The starting design is a 124-residue nanobody (VHH) that sits mainly against the C-terminal strand of an archaeal phosphoesterase, reaching it with its CDR2 and CDR3 loops. The target sequence may be just one domain of that protein. All structures and binding changes here come from a computer model, and none was measured in the lab.

Target sequence: MLLGIIADTHDNLGAIDAALEIFRDQGVELVIHAGDLISPFAAAKFSDYQGRFKAVFGNNDGERRGLSKVVQGFEGEINDFVEFEVGGRKIAVYHGTLAGVERSLVESGRYSVVVCGHSHTPEVKYVGETQLINPGEACGYLTGKKTLVLLDTLRMVAETLEF

Starting nanobody: QVQLVESGGGSVQAGGSLRLSCAASGSTLSDYPMAWFRQAPGKGREGVAVIGISINILDAVKGRFTISQDNAKNTLYLQMNSLKPEDTAMYYCAANDLYSGGVIINREESYAYWGQGTQVTVSS

Computed backbone of the complex, before any changes:
Amino acid sequence: MLLGIIADTHDNLGAIDAALEIFRDQGVELVIHAGDLISPFAAAKFSDYQGRFKAVFGNNDGERRGLSKVVQGFEGEINDFVEFEVGGRKIAVYHGTLAGVERSLVESGRYSVVVCGHSHTPEVKYVGETQLINPGEACGYLTGKKTLVLLDTLRMVAETLEF
Amino acid sequence: QVQLVESGGGSVQAGGSLRLSCAASGSTLSDYPMAWFRQAPGKGREGVAVIGISINILDAVKGRFTISQDNAKNTLYLQMNSLKPEDTAMYYCAANDLYSGGVIINREESYAYWGQGTQVTVSS
């Protein structure tokens, strides 16, 4: 399965539109948003991924009820922590606000993949058998670079793209 | 250790087609993300097409250019159709090194191996 992974969109609606175009062009089957959406307007952009959207709240996601209502309205999932399984691969999603929690998830050995955001810096690495994926920021506001990740769960290959 | 040699460049009138080839030696192309970059006079190098777990094409050439590879011949291709004068540039083949460079596969700093380039010139 091909996953599209994005984080730290920070209400850059144009960046979200551009990322979604890439995900559709590449045949992404499920989208993960690792937090800092921020508004329900940003979340609504993902509605074409009805039932195929997994998200977490980031440290800047203050309108939690509005975000939950919009995401649930297109059968997506949003929570402080999300875990699910794809093709026998266990995946955890956490924004990364608390570094100790992120480190504990990665070092636990329970997951094939841990997806995080927060740092705005793209990173893909292994800790033991767990792949840590940070897609960087989609907004481009802090680094000047807008990035996302494509993950092939059959091969366990993650590729970071600038857009 | 990987050597890349481009061919197929040349001069063509607007609306024409060219097919660029990149022959690799020293390693198997299927093990790396591969890309075509181009550089127009006085400009920076820009990514044209990347082939990895998926295909990423520069917006300005979508629908006109196609990237592919033939693993039996260890060769990367760029089929360029409906060429425009603004496509005039030196075209470079590049291969990612999984152990060096950046992780962003459509950035030139993520590519450790480069060909010498082949010139494409599109006249009005």

Numbering runs sequentially along each chain, with no antibody scheme. In CDR2, Ile53 lies against the target's Leu150, Asp152, Val157 and Glu159, while Ser54 and Ile55 hydrogen bond to Gln26 on a target helix. In CDR3, Ile104, Ile105 and Asn106 follow the target strand from Glu159 to Glu162, and Arg107 forms a salt bridge with Glu162, close to the like-charged Lys145. Each step is compared with the parent sequence, meaning the best design so far.

## Step 1: position 102

With glycine 102 changed to phenylalanine, the nanobody is expected to be a weaker binder. This CDR3 glycine has no consistent contact with the target, and the model cannot place the mutant with confidence. The contacts do not explain the loss, and the starting design remains the parent.

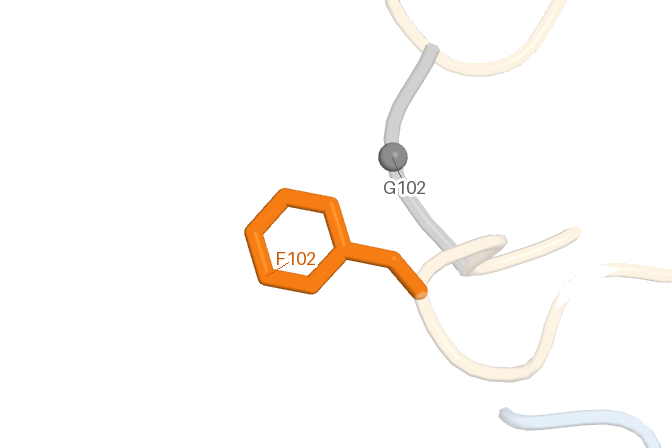
Glycine 102 to phenylalanine, overlaid on the parent's pose, with the old residue gray, the new one orange and no target residue (blue in close-ups) near enough to draw. Only one of the repeated predictions is pictured each time, with dashes for its possible hydrogen bonds; some don't hold up in repeat predictions, and the text doesn't count them.

## Step 2: position 103

Mutating valine 103 to asparagine makes binding far less likely, by the model. The valine only grazes the target's Thr160, yet the mutant has no reliable docked position. Valine favors an extended backbone and asparagine much less so, so the shape of CDR3 may be what suffers.

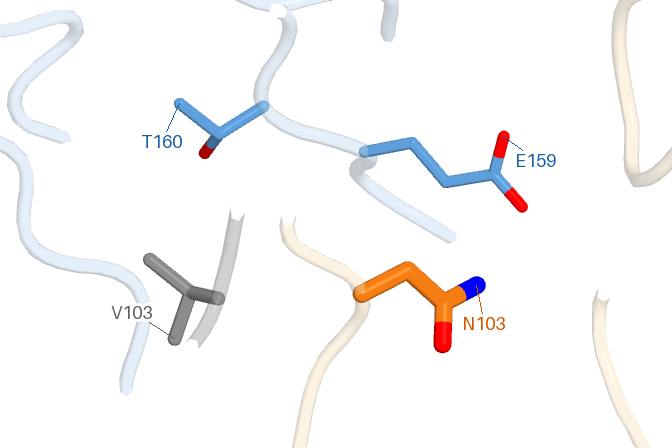
Valine 103 to asparagine, overlaid on the parent's pose, with the target's Glu159 and Thr160.

## Step 3: position 104

For isoleucine 104 to phenylalanine, predicted affinity is much lower. The isoleucine rests against the target's Thr147, Leu161 and Glu162, and with the ring in its place the model finds no convincing complex. A rigid aromatic group may not fit where the compact side chain does.

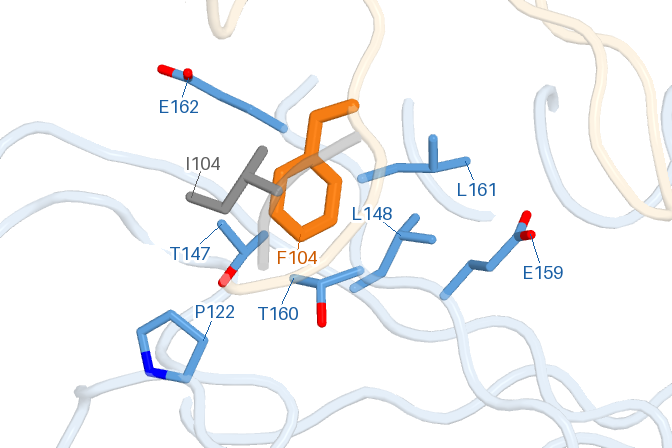
Isoleucine 104 to phenylalanine, overlaid on the parent's pose, with target residues including Thr147, Leu161 and Glu162.

## Step 4: position 54

Changing serine 54 to tyrosine gives a design that is less likely to bind, by the model. The serine sits against the target's Gln26 and hydrogen bonds to it, whereas the mutant's placement is uncertain. Tyrosine keeps a hydroxyl but holds it much farther from the backbone, probably too far to replace that bond.

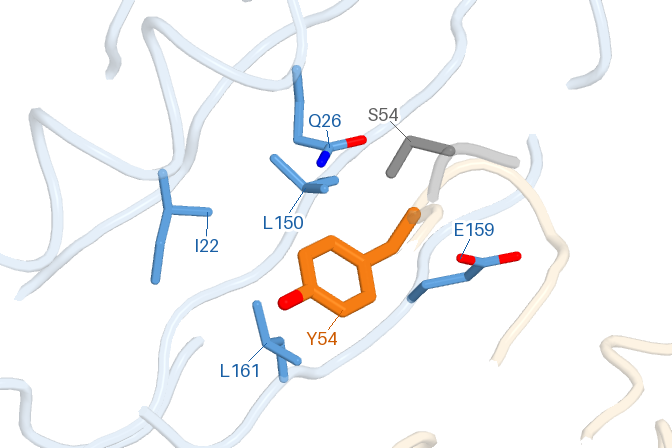
Serine 54 to tyrosine, with target residues including Ile22, Gln26 and Glu159.

## Step 5: position 104

Isoleucine 104 to tryptophan is expected to make a much weaker binder. As with phenylalanine, the fit against the target's Thr147, Leu161 and Glu162 gives way to a complex the model is unsure of. Both rings are hydrophobic, which suggests that size and shape matter here too.

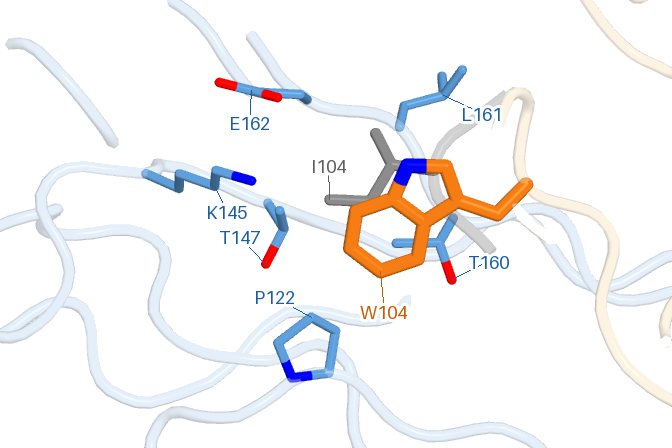
Isoleucine 104 to tryptophan, with target residues including Thr147, Leu161 and Glu162.

## Step 6: position 105

Predicted affinity falls sharply when isoleucine 105 becomes methionine. The isoleucine lies across the target's Glu159 and Leu161 while its backbone hydrogen bonds to that of Thr160, as neighboring strands do in a sheet. The mutant cannot be docked reliably. Methionine is similar in size but flexible and lacks the beta branch, so it may support this pairing poorly.

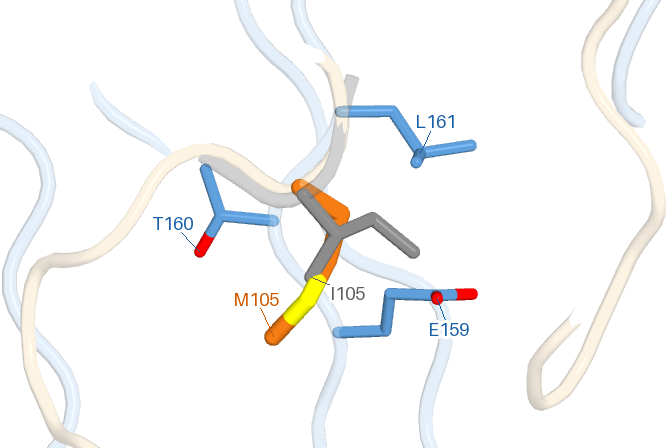
Isoleucine 105 to methionine, with the target's Glu159, Thr160 and Leu161.

## Step 7: position 33

With proline 33 mutated to phenylalanine, the design is more likely to bind, by the model. This CDR1 proline only brushes the target's Glu159, while the phenylalanine lies against both Val157 and Glu159. Elsewhere, the nanobody's Ile53 gains contact with Ala158 and its Tyr99 with Val157. The ring plausibly completes a hydrophobic cluster around the target's valine. This mutant becomes the parent sequence.

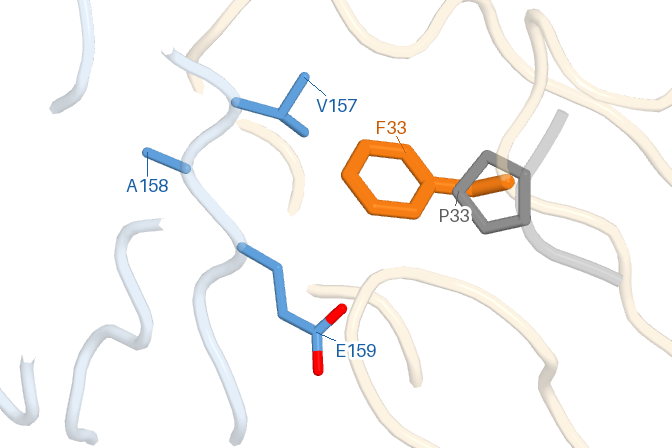
Proline 33 to phenylalanine, with the target's Val157, Ala158 and Glu159.

## Step 8: position 102

Glycine 102 to phenylalanine, now alongside Phe33, is expected to give a stronger binder. In this parent, the glycine already forms a backbone hydrogen bond with the target's Val124. Phenylalanine keeps that bond and adds contacts with Pro122, Glu123, Val124 and Thr160, although the nanobody's Ile53 loses touch with Leu150.

The same mutation lowered predicted affinity in step 1, when position 102 had no consistent contact. Phe33 appears to shift CDR3 to where the ring has a surface to cover. The parent now carries both phenylalanines.

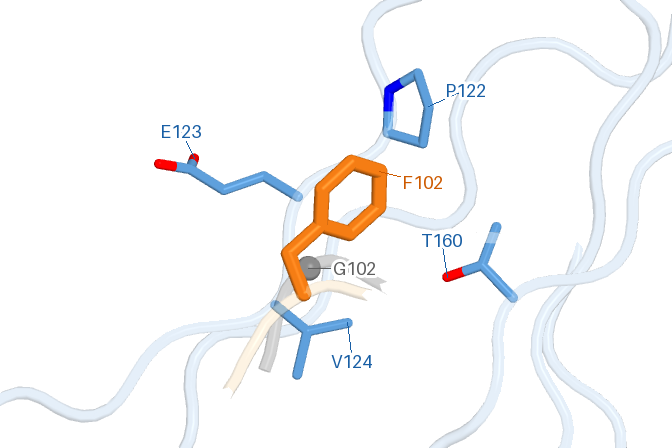
Glycine 102 to phenylalanine, with the target's Pro122, Glu123, Val124 and Thr160.

## Step 9: position 56

Replacing asparagine 56 with serine lowers predicted affinity. The asparagine in CDR2 leans on the target's Leu161, which the shorter serine hardly reaches. Lost coverage of the leucine is the likely cost, since even a polar side chain can contribute through close contact. The parent is unchanged.

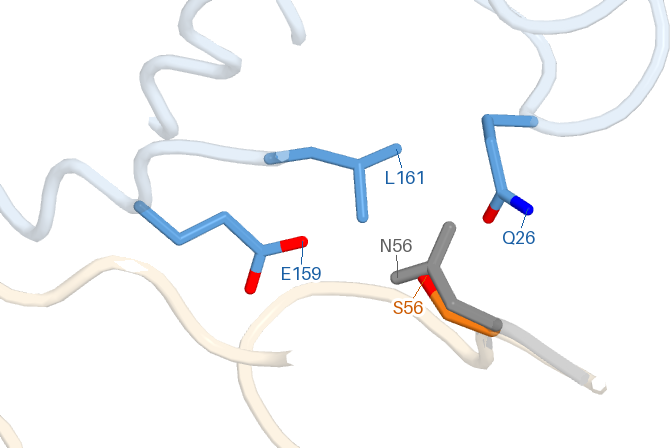
Asparagine 56 to serine, with the target's Gln26, Glu159 and Leu161.

## Step 10: position 55

Isoleucine 55 to proline leaves the design less likely to bind, by the model. The isoleucine's backbone hydrogen bonds to the target's Gln26, but proline, which has no backbone NH to donate, only skims that residue. The effect spreads along CDR2: Ser54 loses its close fit against Gln26 and a hydrogen bond to Glu159, and Ile53 trades the target's Ala158 for Leu2 and Leu150. Those new contacts apparently do not compensate.

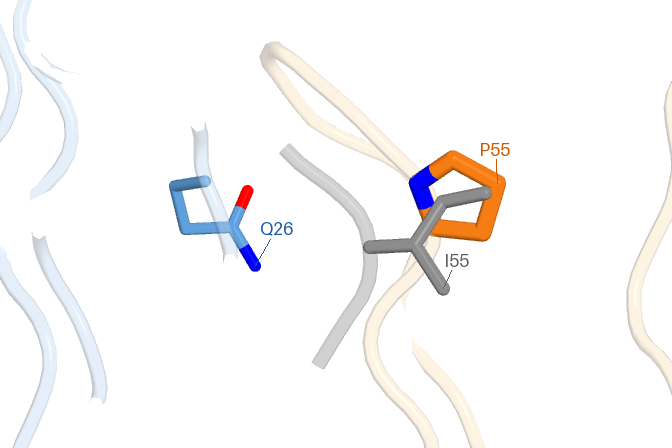
Isoleucine 55 to proline, with the target's Gln26.

## Step 11: position 104

The isoleucine 104 to threonine mutant is expected to be a weaker binder. In the current parent, the isoleucine rests on the target's Thr160, whereas threonine makes only glancing contact with Thr160 and Glu162. It keeps the beta branch but is smaller and more polar, so it probably covers too little surface.

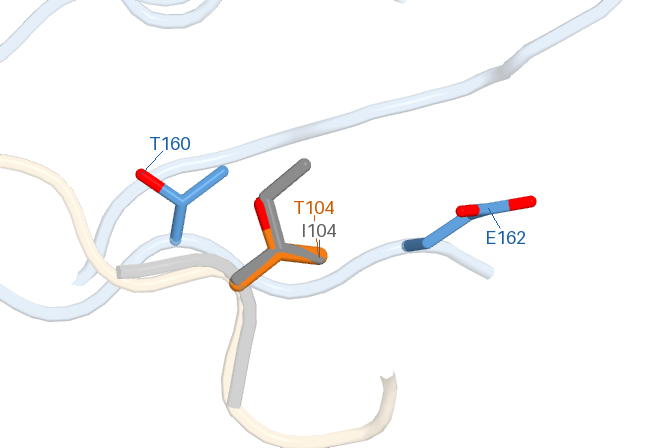
Isoleucine 104 to threonine, with the target's Thr160 and Glu162.

## Step 12: position 104

When isoleucine 104 becomes aspartate, predicted affinity is far lower. The parent's contact with the target's Thr160 gives way to an unreliable model of the complex. Aspartate gives up both nonpolar bulk and the beta branch, and its charge may be repelled by the target's Glu162. Taken together, the variants here suggest a need for a medium-sized, branched, nonpolar side chain.

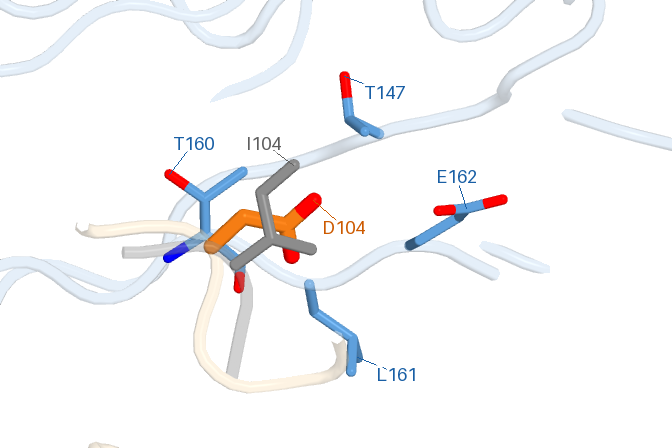
Isoleucine 104 to aspartate, overlaid on the parent's pose, with the target's Thr147, Thr160, Leu161 and Glu162.

## Step 13: position 99

By the model, tyrosine 99 to isoleucine makes the nanobody much less likely to bind. The tyrosine in CDR3 lies against the target's Val157, while the isoleucine keeps no lasting contact with the target. It is hydrophobic but seems to lack the reach of the ring.

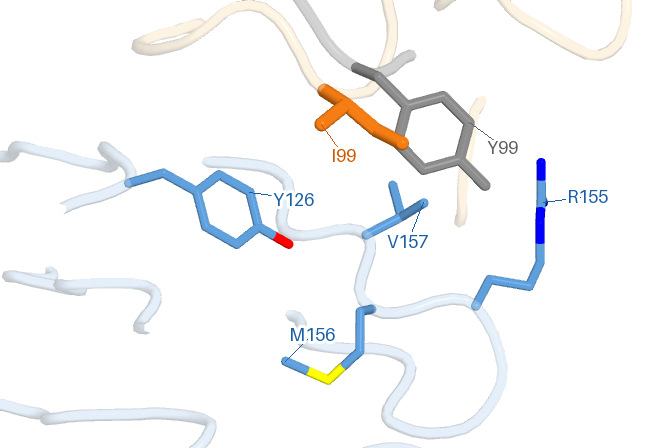
Tyrosine 99 to isoleucine, with the target's Tyr126, Arg155, Met156 and Val157.

## Step 14: position 53

Mutating isoleucine 53 to arginine is expected to give a far weaker binder. The isoleucine nestles among the target's Asp152, Val157, Ala158 and Glu159, with a backbone hydrogen bond to Glu159. The two acids might look like partners for arginine, but the model cannot settle on a complex. The site probably needs a compact nonpolar group that fits beside Val157.

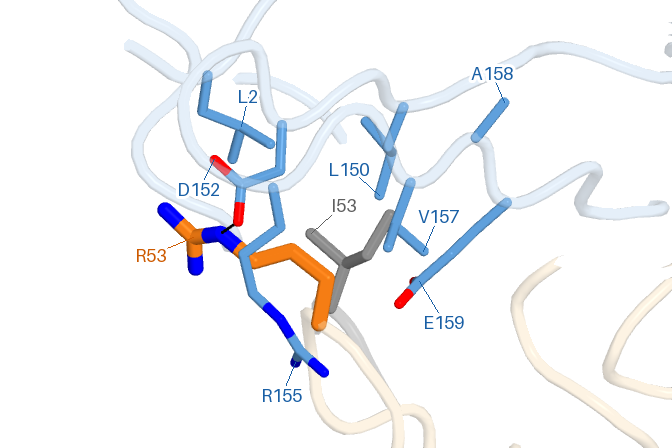
Isoleucine 53 to arginine, with target residues including Asp152, Val157, Ala158 and Glu159.

## Step 15: position 103

Valine 103 to isoleucine raises predicted affinity. In this parent, the valine's backbone hydrogen bonds to the target's Thr160. Isoleucine preserves that bonding and also reaches Glu159, though the nanobody's Leu98 loses contact with Val157 and Phe102 loses its backbone bond to Val124. Unlike the asparagine in step 2, isoleucine retains the beta branch, so it likely keeps the strand's shape while adding nonpolar surface. Ile103 joins Phe33 and Phe102 in the parent.

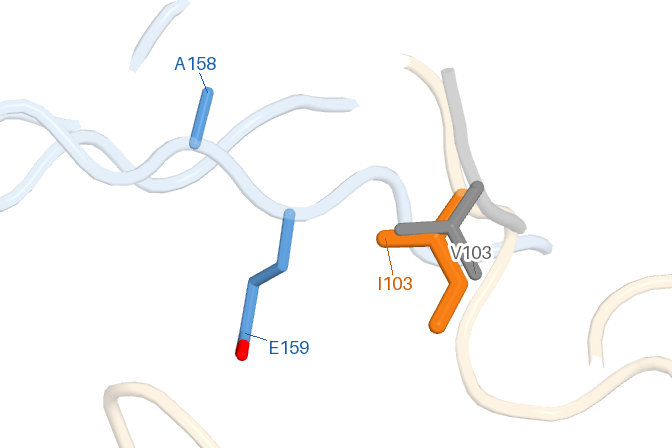
Valine 103 to isoleucine, with the target's Ala158 and Glu159.

## Step 16: position 102

With phenylalanine 102 changed to isoleucine, binding is far less likely, by the model. The ring spans the target's Pro122, Glu123, Val124 and Thr160, and isoleucine retains only Pro122. The nanobody's Ile103 also loses contact with Glu159, while Tyr99 gains a hydrogen bond to the backbone of the target's Arg155. As the comparison with glycine in step 8 also suggests, this patch seems to suit a broad, flat side chain once Phe33 is present.

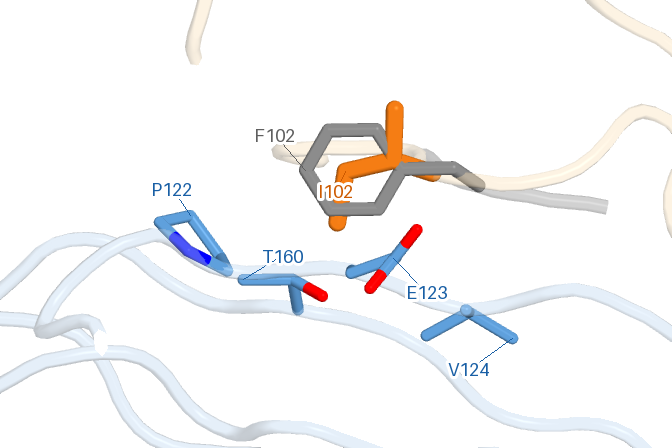
Phenylalanine 102 to isoleucine, with the target's Pro122, Glu123, Val124 and Thr160.

## Step 17: position 53

For isoleucine 53 to tyrosine, predicted affinity drops steeply. The isoleucine fits against the target's Asp152 and the stretch from Val157 to Glu159, and the mutant has no dependable binding position. Tyrosine and arginine are both larger and more polar than isoleucine, so crowding or the burial of a polar group could explain either result.

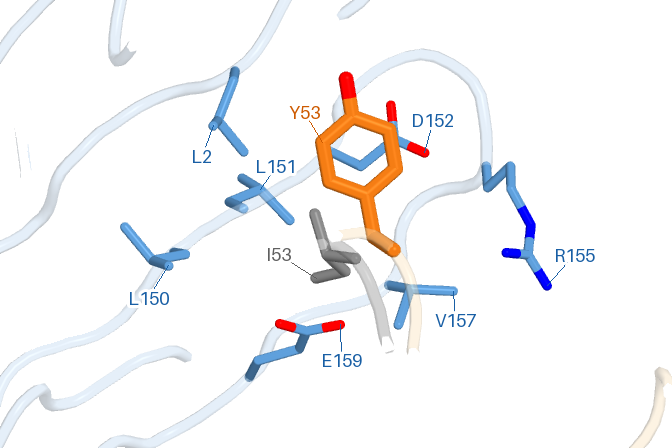
Isoleucine 53 to tyrosine, with target residues including Leu150, Asp152, Val157 and Glu159.

## The resulting design

The best design carries proline 33 to phenylalanine, glycine 102 to phenylalanine and valine 103 to isoleucine. It is expected to be a much stronger binder than the starting nanobody, and the model is confident of its interface.

Final nanobody: QVQLVESGGGSVQAGGSLRLSCAASGSTLSDYFMAWFRQAPGKGREGVAVIGISINILDAVKGRFTISQDNAKNTLYLQMNSLKPEDTAMYYCAANDLYSGFIIINREESYAYWGQGTQVTVSS

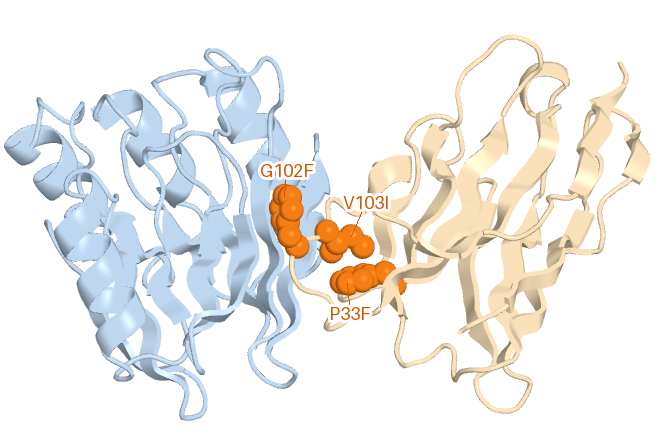
The whole final complex, with the target pale blue, the nanobody pale orange and the side chains that differ from the start as orange spheres.

## What this target wants

The predictions favor a binder that pairs with the target's C-terminal strand and covers the surface beside it. In CDR3, positions 103 and 105 form backbone hydrogen bonds with the target's Thr160, and isoleucine is the best residue tried at 103, 104 and 105. The nanobody's Asn106 and Arg107 hold the strand's end at Glu162, though neither was varied.

Aromatic rings are favored at binder positions 33 and 99, against the target's Val157, and at 102, over Pro122 to Val124, where the benefit appears only with Phe33 in place. In CDR2, the model prefers compact isoleucine at 53, small hydrogen-bonding serine at 54, a backbone NH at 55 for the target's Gln26, and enough length at 56 to reach Leu161.

The predictions argue against bulky replacements at 53, 54 and 104, polar or charged ones at 103 and 104, methionine at 105, proline at 55, and trading the rings at 99 or 102 for isoleucine. Although the site is rich in acidic residues, the modelled gains all come from nonpolar side chains shaped to fit it.